User: The target is DUF6894 family protein from Lichenihabitans sp. Uapishka_5. Its sequence is: MPFLFIHLRDSEYCARDEGAEFDTPEAALAFGVKGAVALASEEIGKGHQGTAIVVNIEQEDGTRLLTSAVAVSVSPLMAVESYDIILQ
The starting nanobody, numbered sequentially along the chain, is: QVQLQESGGGSVQAGGSLRLSCVASGSIRNFLRMDWYRQAPGKQRELVAGIYDDDSTIYGDFVKGRFTISRDNAKNTVYLQMDSLKPEDTAVYYCAAIGFDRSLRLVRYWGHGTQVTVSS

Backbone model:
Amino acid sequence: MPFLFIHLRDSEYCARDEGAEFDTPEAALAFGVKGAVALASEEIGKGHQGTAIVVNIEQEDGTRLLTSAVAVSVSPLMAVESYDIILQ
Amino acid sequence: QVQLQESGGGSVQAGGSLRLSCVASGSIRNFLRMDWYRQAPGKQRELVAGIYDDDSTIYGDFVKGRFTISRDNAKNTVYLQMDSLKPEDTAVYYCAAIGFDRSLRLVRYWGHGTQVTVSS
Repeated sequence: MPFLFIHLRDSEYCARDEGAEFDTPEAALAFGVKGAVALASEEIGKGHQGTAIVVNIEQEDGTRLLTSAVAVSVSPLMAVESYDIILQ
Repeated sequence: QVQLQESGGGSVQAGGSLRLSCVASGSIRNFLRMDWYRQAPGKQRELVAGIYDDDSTIYGDFVKGRFTISRDNAKNTVYLQMDSLKPEDTAVYYCAAIGFDRSLRLVRYWGHGTQVTVSS
């Protein structure tokens, strides 16, 4: 069972941390992505309009096996100017 | 802080069974997998089983179908059913919760451990 490292990174944090056992690199990636979604959602709840977290899966020797990114944002859905024109 | 409390350990003859329980309390947000680890004297702690938040599971190679991890979310409890026990299974068994903290670090939070002793 592989021992893999999941490194999450955004503009403020970039740290190599302890690893854990996973069946596959893909399972580790899914785990990291779920964590990144949860963390990104907390940032949106604090009033941030967007955040992005990069997820890297590495072996102990630093070899990068997989990478992904989670980006969460809140976009304006209704511009007042646009909907005023339409409603007329 | 999450708090983990193991129970169900004890002494049993080879071929016997035990069921371990781990009750989680406190701030359990952002933990994505609950695990059982074990540590025998003079050995490194090793993964026995893990259960993800979607109920999928992983097992250490030495388990070979003898142990089953399960969860009751209503009770915040994770179980380890251990069957066909061998003297080699003698160890302290630890519950762990794994997730990420707000500094984007993988974190593992440990229980206090419960002793399992298997006599030949």
Where does the nanobody sit, and what holds it there?

Model: It covers one face of the target, made of a helix (F31 to E42), the strand residues I6, L8 and R9, and the loops around Y13 and from D17 to D23. The site mixes greasy patches, chiefly target F31, L8 and L39, with acidic residues (D17, E18, E21, E42) and one prominent base, K34. CDR3 does much of the work: binder F100 and L104 lie against L8 and the helix, L106 touches G19 and F31, and R102 and R108 form salt bridges with E42 and E18. In CDR1, R29 pairs with target E42, and R33 hydrogen-bonds to the backbone of E21. In CDR2, D53 pairs with K34. Structures, contacts and effects on binding are all computed here; none has been measured.

User: The first variant changes CDR3 only: R102->Y/L104->F/R105->N/L106->N. What happens?

Model: R102->Y/L104->F/R105->N/L106->N is predicted to strongly destabilize the complex, so the reference stays as it was. R102 gives up its salt bridge with target E42, and Y102 merely rests against that residue. F104 keeps most of L104's neighbors, trading L8 for I53. N105 hydrogen-bonds to Y13, while N106 bonds to D17 but loses G19 and F31. One likely factor is that polar asparagine is a poor stand-in for leucine beside greasy F31, though the edits can't be separated.

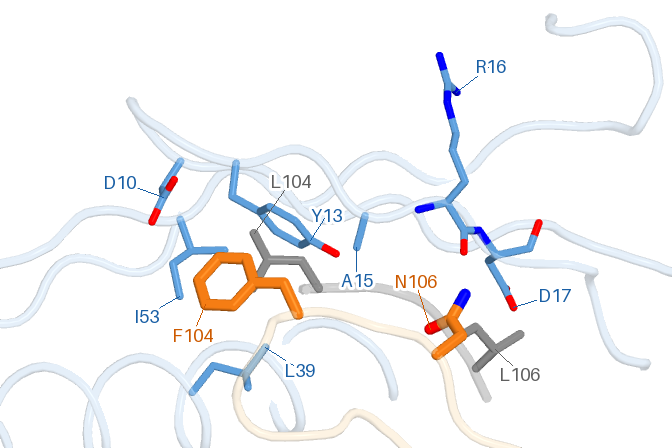
Close-up of the L104->F and L106->N edits near target D10, Y13, D17, L39 and I53, with old side chains gray, new ones orange and target residues blue. In every panel, a dashed line is a polar contact in that particular model; the text counts only contacts that most of the models share.

User: Now a single edit at a CDR3 position that touches target Y13: S103->T.

Model: S103->T is predicted to leave the stability of the complex about unchanged, and it is not carried forward. Serine rests against Y13, and so does threonine. The two are both small and carry a hydroxyl, which probably explains why the swap matters so little.

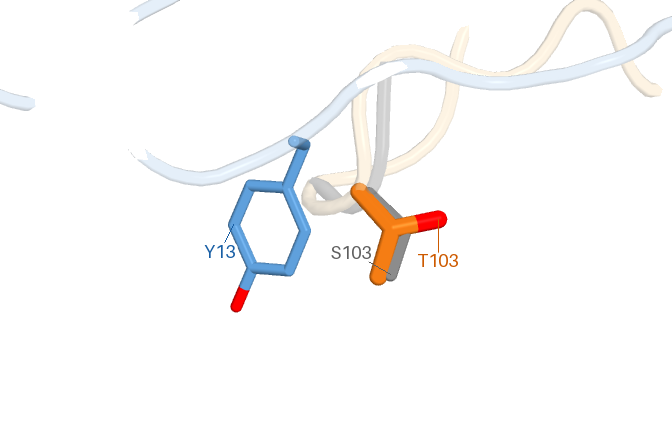
Close-up of the S103->T edit beside target Y13.

User: Next, Y52->R in CDR2 together with I98->R/L104->Y/L106->T in CDR3?

Model: Y52->R/I98->R/L104->Y/L106->T is predicted to destabilize the complex by a wide margin. The reference stands. In it, Y52, I98 and L106 all touch target F31, and L104 fills a pocket lined by L8, R9, D10, Y13 and L39. The variant's modelled pose is too uncertain to say what replaces those contacts. A plausible inference is that two charged arginines suit the greasy surroundings of F31 badly, but no single edit can be blamed.

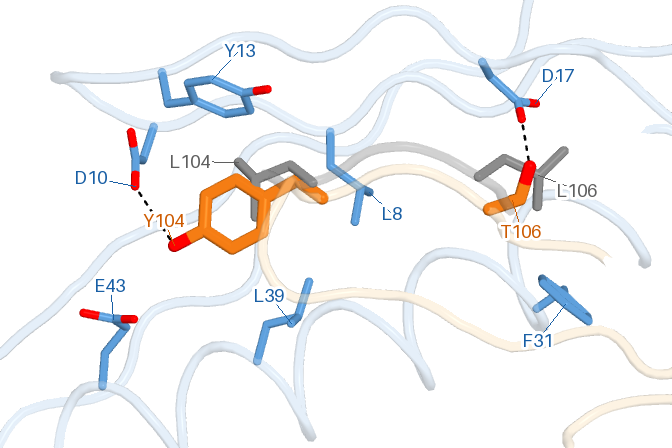
Close-up of the L104->Y and L106->T edits near target L8, Y13, D17, F31 and L39.

User: What about N30->R/L32->F in CDR1 with D101->T/S103->T in CDR3?

Model: N30->R/L32->F/D101->T/S103->T is predicted to stabilize the complex, and all four edits carry forward into the new reference. N30 had a hydrogen bond to target E42; R30 makes a salt bridge there. F32 keeps L32's contacts with F31 and K34 and adds G35. T103 still touches Y13, and position 101 only grazes L39 before and after. Elsewhere, the unchanged R108 gains a salt bridge with E21. Opposite charges at R30 and E42 offer a reasonable explanation, but the gain belongs to the group.

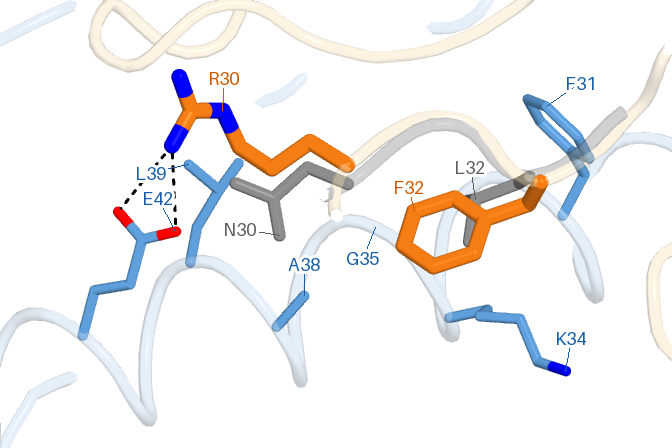
Close-up of the N30->R and L32->F edits near target F31, K34, G35 and E42.

User: On that reference, try F31->L in CDR1, Y59->P in CDR2 and I98->Y/R102->P in CDR3. Doesn't R102 hold E42?

Model: F31->L/Y59->P/I98->Y/R102->P is predicted to stabilize the complex further, and it becomes the reference. R102 held E42 in the starting design, but in the current reference it only grazes that residue, so proline gives up little. P59 settles against target M1, which Y59 hardly reached. Y98 leaves target F31 for A20. Binder residue 31 has no steady target contact either way. Nearby, F32 gains A38 and L104 gains I53, while R105 and L106 lose some loop contacts. The contacts don't show which edit matters most.

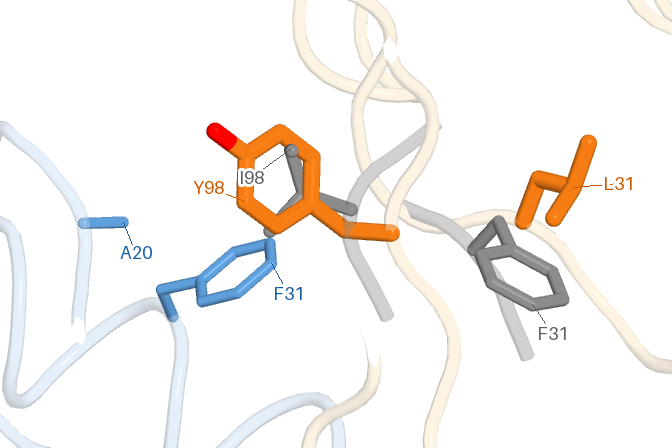
Close-up of the nanobody's F31->L and I98->Y edits near target A20 and F31.

User: Now one edit in CDR1: R33->Q.

Model: R33->Q is predicted to strongly destabilize the complex, and the reference is kept. R33 hydrogen-bonds to the backbone of target E21 and lies along F31. With glutamine the modelled pose is no longer dependable, so its new contacts can't be read. Glutamine is polar but shorter and uncharged, which probably makes it a poor replacement beside this acidic loop. Since nothing else changes, the loss can be assigned to this position.

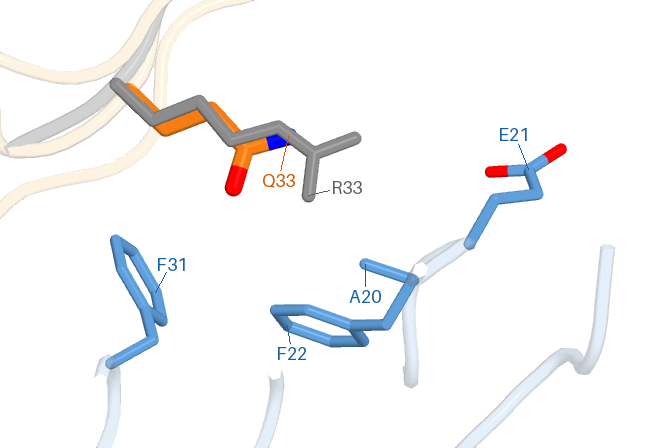
Close-up of the R33->Q edit near target A20, E21, F22 and F31, with the variant laid onto the reference's pose.

User: Then F32->Y in CDR1, D53->E/P59->W in CDR2 and L104->G in CDR3?

Model: F32->Y/D53->E/P59->W/L104->G is predicted to destabilize the complex severely, so none of it is retained. G104 only grazes L8 and L39, where L104 had a full set of neighbors. Y32 keeps target F31 and K34 but loses G35 and A38. E53 no longer pairs with K34, although it has the same charge as aspartate, and W59 hardly meets M1. The plainest inference is that glycine, with no side chain, leaves the L104 pocket empty; the other edits may add to the damage.

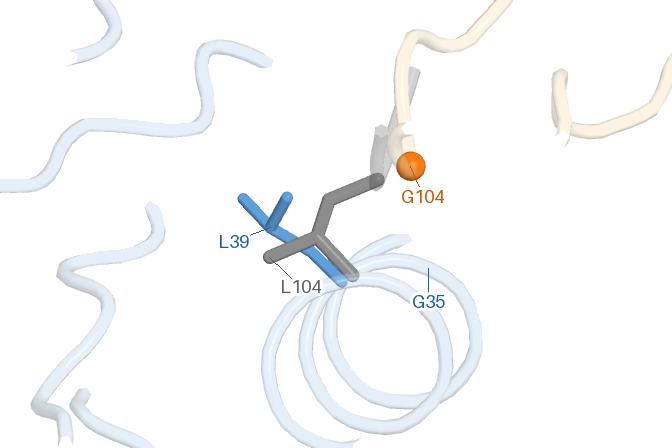
Close-up of the L104->G edit near target G35 and L39, with the old binder laid onto the new pose.

User: How about F32->D/D54->W/F100->Y/T103->I, spread over all three loops?

Model: F32->D/D54->W/F100->Y/T103->I is predicted to be strongly destabilizing, and the reference remains. F32 lies against target F31, K34, G35 and A38; D32 only grazes F31. W54 touches F31 and K34 but gives up D54's salt bridge with K34. Y100 keeps L8, G35 and L39 yet loses F31, while I103 still meets Y13. Putting a charged aspartate where an aromatic ring met a greasy surface is a likely contributor, though not an isolated one.

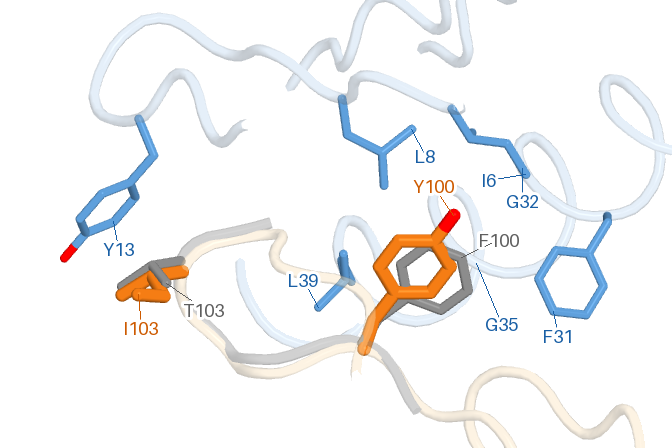
Close-up of the F100->Y and T103->I edits near target L8, Y13, F31, G35 and L39.

User: A single CDR3 edit next, G99->R. Does residue 99 even touch the target?

Model: It doesn't, before or after, yet G99->R is predicted to stabilize the complex and joins the reference. The visible changes lie elsewhere: R30 now rests against target A38, L39 and E42, while F32 loses G35, F100 loses L39 and R108 loses its salt bridge with E21. With gains and losses both present, the contacts don't explain the improvement.

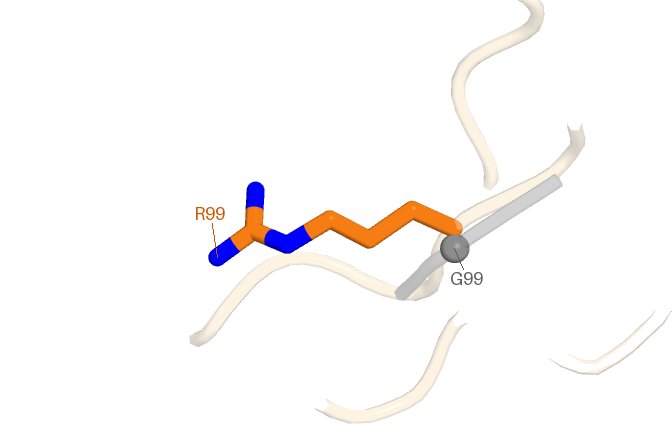
Close-up of the G99->R edit, with no target residue near enough to be drawn.

User: From there, R30->N/F32->M in CDR1 and Y98->M/F100->Y in CDR3?

Model: R30->N/F32->M/Y98->M/F100->Y is predicted to destabilize the complex, and the reference is unchanged. N30 has no steady target contact, so the salt bridge with E42 and the contacts with A38 and L39 disappear. The other positions largely hold: M32 stays on F31 and K34, M98 keeps A20 and adds F31, and Y100 swaps G32 for L39. Losing the positive charge opposite E42 is the clearest candidate, but it remains an inference from a group.

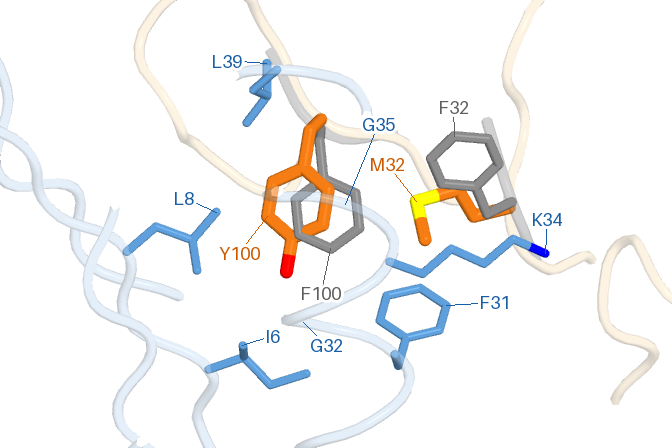
Close-up of the F32->M and F100->Y edits near target L8, F31, K34, G35 and L39.

User: And Y52->F in CDR2 with F100->N/T103->N/L106->Y in CDR3?

Model: Y52->F/F100->N/T103->N/L106->Y is predicted to strongly destabilize the complex; nothing is carried forward. In the reference, F100 sits on target L8, F31, G32 and G35, Y52 on F31, T103 on Y13, and L106 on D17 and F31. The variant has no reliable modelled placement, so the new contacts are unknown. Polar asparagine probably suits F100's greasy setting poorly, but the group doesn't test that alone.

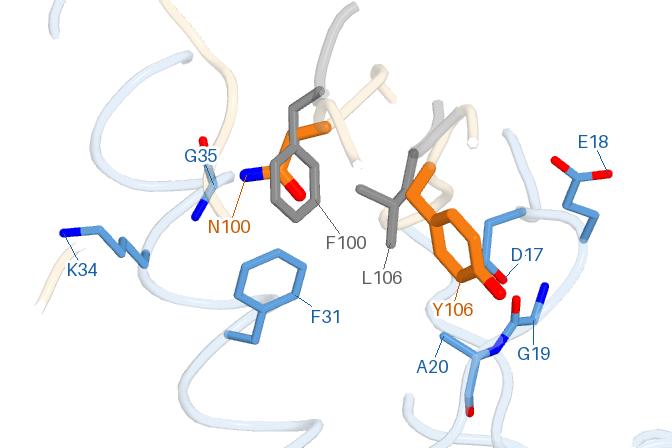
Close-up of the F100->N and L106->Y edits near target D17, A20, F31 and G35, with the variant laid onto the reference's pose.

User: Then take L106->Y by itself.

Model: L106->Y alone is predicted to destabilize the complex strongly, so leucine stays. The contacts would suggest otherwise: Y106 keeps L106's neighbors D17 and F31 and adds target I6 and F22. Tyrosine's greater bulk may come at a cost that a list of contacts doesn't reveal. Here the edit is isolated, and more contact doesn't mean a better complex.

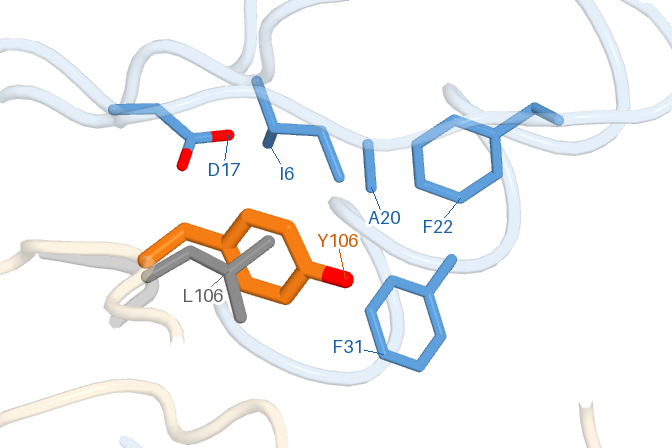
Close-up of the L106->Y edit near target I6, D17, F22 and F31.

User: What does F32->T/T57->S/L104->G/R105->G do?

Model: F32->T/T57->S/L104->G/R105->G is predicted to be heavily destabilizing, and the reference holds. T32 keeps only target F31. G104 loses the side-chain contacts of L104, though its backbone hydrogen-bonds with the backbone of L8. G105 no longer reaches A15, and position 57 only grazes D23 either way. New salt bridges from D54 to K34 and R108 to E18 don't rescue the variant. Lost side-chain bulk is the likely common thread.

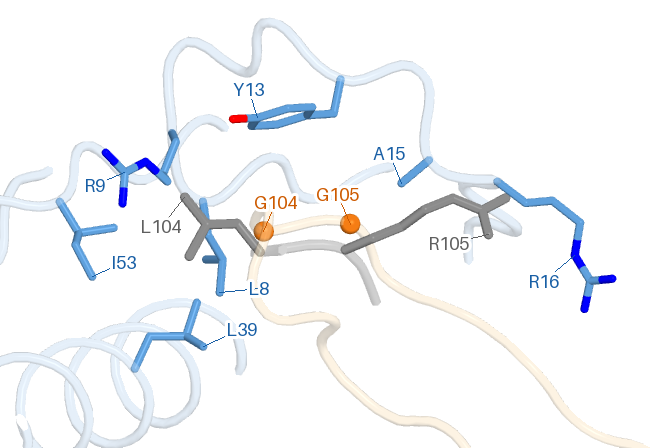
Close-up of the L104->G and R105->G edits near target L8, R9, Y13, A15 and L39.

User: R30->P in CDR1, with L104->D/L106->R/R108->L in CDR3?

Model: R30->P/L104->D/L106->R/R108->L is predicted to destabilize the complex by a large amount, leaving the reference in place. R30 holds target E42, L104 fills its pocket by L8 and L39, L106 meets D17 and F31, and R108 only grazes its neighbors. The modelled pose can't be trusted after the change. Charged side chains at 104 and 106 probably fit those greasy contacts badly, but the edits' shares are unknown.

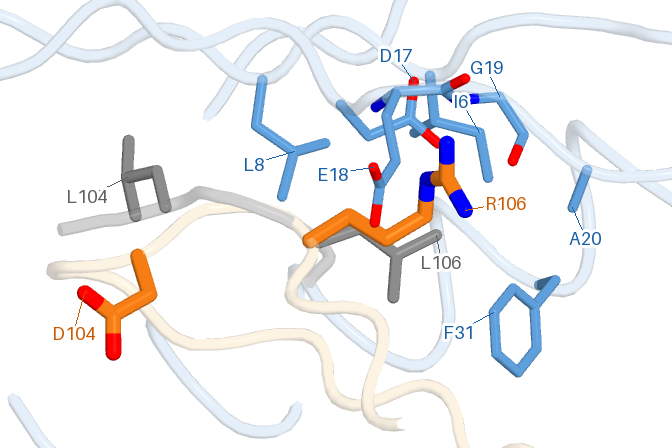
Close-up of the L104->D and L106->R edits near target L8, D17, G19 and F31, with the variant laid onto the reference's pose.

User: Next, Y52->I/I58->K in CDR2 and L104->G/R108->K in CDR3.

Model: Y52->I/I58->K/L104->G/R108->K is predicted to strongly destabilize the complex, and the reference survives. I52 only grazes target F31, and K58 loses I58's contact with M1. G104 again swaps its side-chain contacts for a backbone hydrogen bond with L8. K108 does rest against E18. The emptied L104 pocket is again a likely contributor, alongside the weakened CDR2.

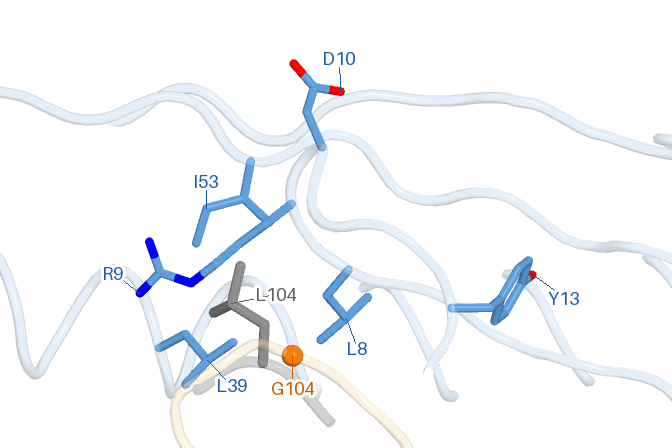
Close-up of the L104->G edit near target L8, R9, D10, Y13 and L39.

User: And R33->Q/Y98->W/L104->I/L106->H?

Model: R33->Q/Y98->W/L104->I/L106->H is predicted to be strongly destabilizing and is set aside. R33's bond to the backbone of E21, Y98's contact with A20 and the leucine contacts are all at stake, and the variant's pose is too doubtful to show what remains. R33->Q alone was predicted to do similar harm on an earlier reference, so it may account for much of this. The other edits can't be judged here.

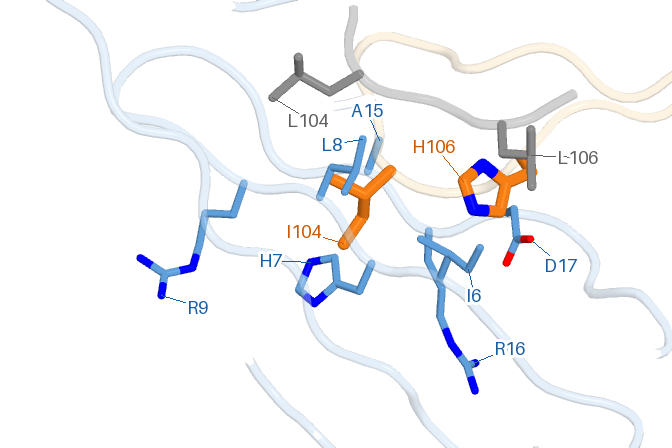
Close-up of the L104->I and L106->H edits near target I6, L8, R9, A15 and D17, with the variant laid onto the reference's pose.

User: Now P59->V in CDR2 with F100->L/L104->F/R105->S in CDR3.

Model: P59->V/F100->L/L104->F/R105->S is predicted to destabilize the complex strongly; the reference keeps its own residues. There, P59 touches target M1, F100 spans L8 to G35, L104 fills its pocket and R105 rests on A15. No trustworthy pose emerges for the variant. L100 and F104 are both still greasy, so size and shape may matter as well as polarity, but that is tentative.

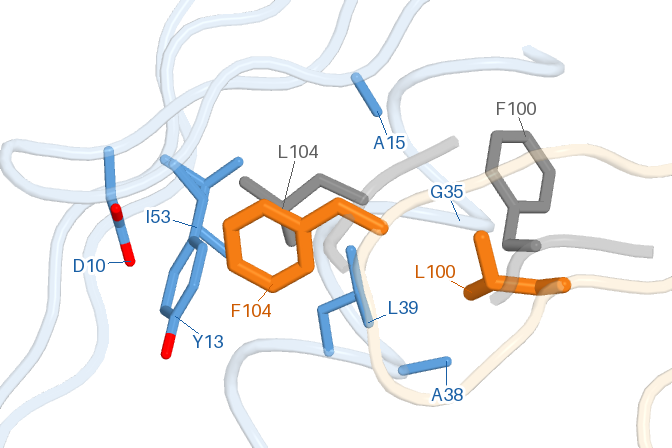
Close-up of the F100->L and L104->F edits near target Y13, G35, L39 and I53.

User: Last, R33->Q alone, on the current reference.

Model: R33->Q is again predicted to strongly destabilize the complex, this time with R99 present, and it is not adopted. The same contacts are at risk, the hydrogen bond to the backbone of E21 and the packing on F31, and once more the modelled pose is unreliable. The likely reason is also the same: glutamine lacks arginine's length and charge.

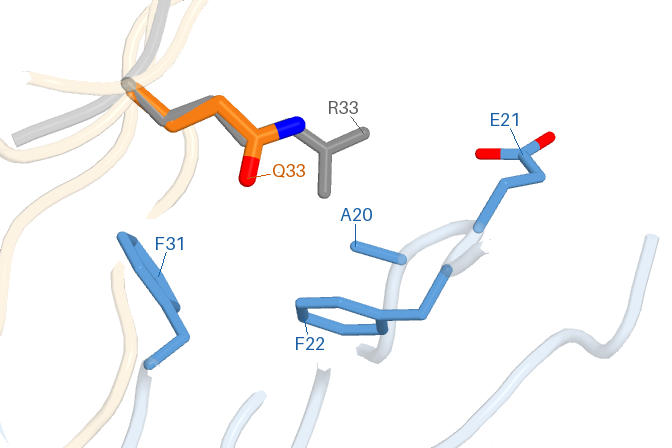
Close-up of the R33->Q edit near target A20, E21, F22 and F31, with the variant laid onto the reference's pose.

User: So which design ends up best?

Model: The reference containing G99->R. Relative to the start it carries N30->R/F31->L/L32->F/Y59->P/I98->Y/G99->R/D101->T/R102->P/S103->T, and it is predicted to be far more stable in complex with the target.
Its sequence is: QVQLQESGGGSVQAGGSLRLSCVASGSIRRLFRMDWYRQAPGKQRELVAGIYDDDSTIPGDFVKGRFTISRDNAKNTVYLQMDSLKPEDTAVYYCAAYRFTPTLRLVRYWGHGTQVTVSS

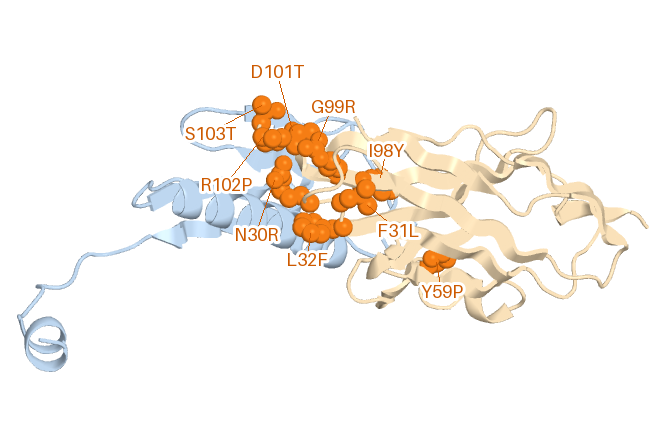
The whole final complex, with the target pale blue, the nanobody pale orange and the side chains that differ from the start shown as orange spheres.

User: What does this target want from a binder?

Model: The predictions favor a greasy core ringed by well-placed charges. The firmest lessons come from single edits: keep arginine at 33, by the backbone of E21 and F31, and leucine at 106, by D17 and F31. Glutamine at 33 and tyrosine at 106 are each strongly destabilizing alone.

The rest comes from grouped edits and is less certain. Position 104 favors leucine among L8, Y13 and L39; every group replacing it fares badly, whether with glycine, aspartate, isoleucine or an aromatic. Phenylalanine looks safest at 100, against L8 and F31, and at 32, against F31 and K34. A positive residue at 30 suits E42, and D53 suits K34. Y52 on F31, I58 and P59 on M1, Y98 on A20 and R105 on A15 are also best left alone.

Some positions are more forgiving. Serine and threonine are nearly equivalent at 103, and the R102 salt bridge can be dispensed with in the right background. Arginine at 99 helps without touching the target, for reasons the contacts don't reveal. What to avoid is polar or charged side chains in the greasy core, glycine at 104, and the assumption that more contacts always mean a better binder.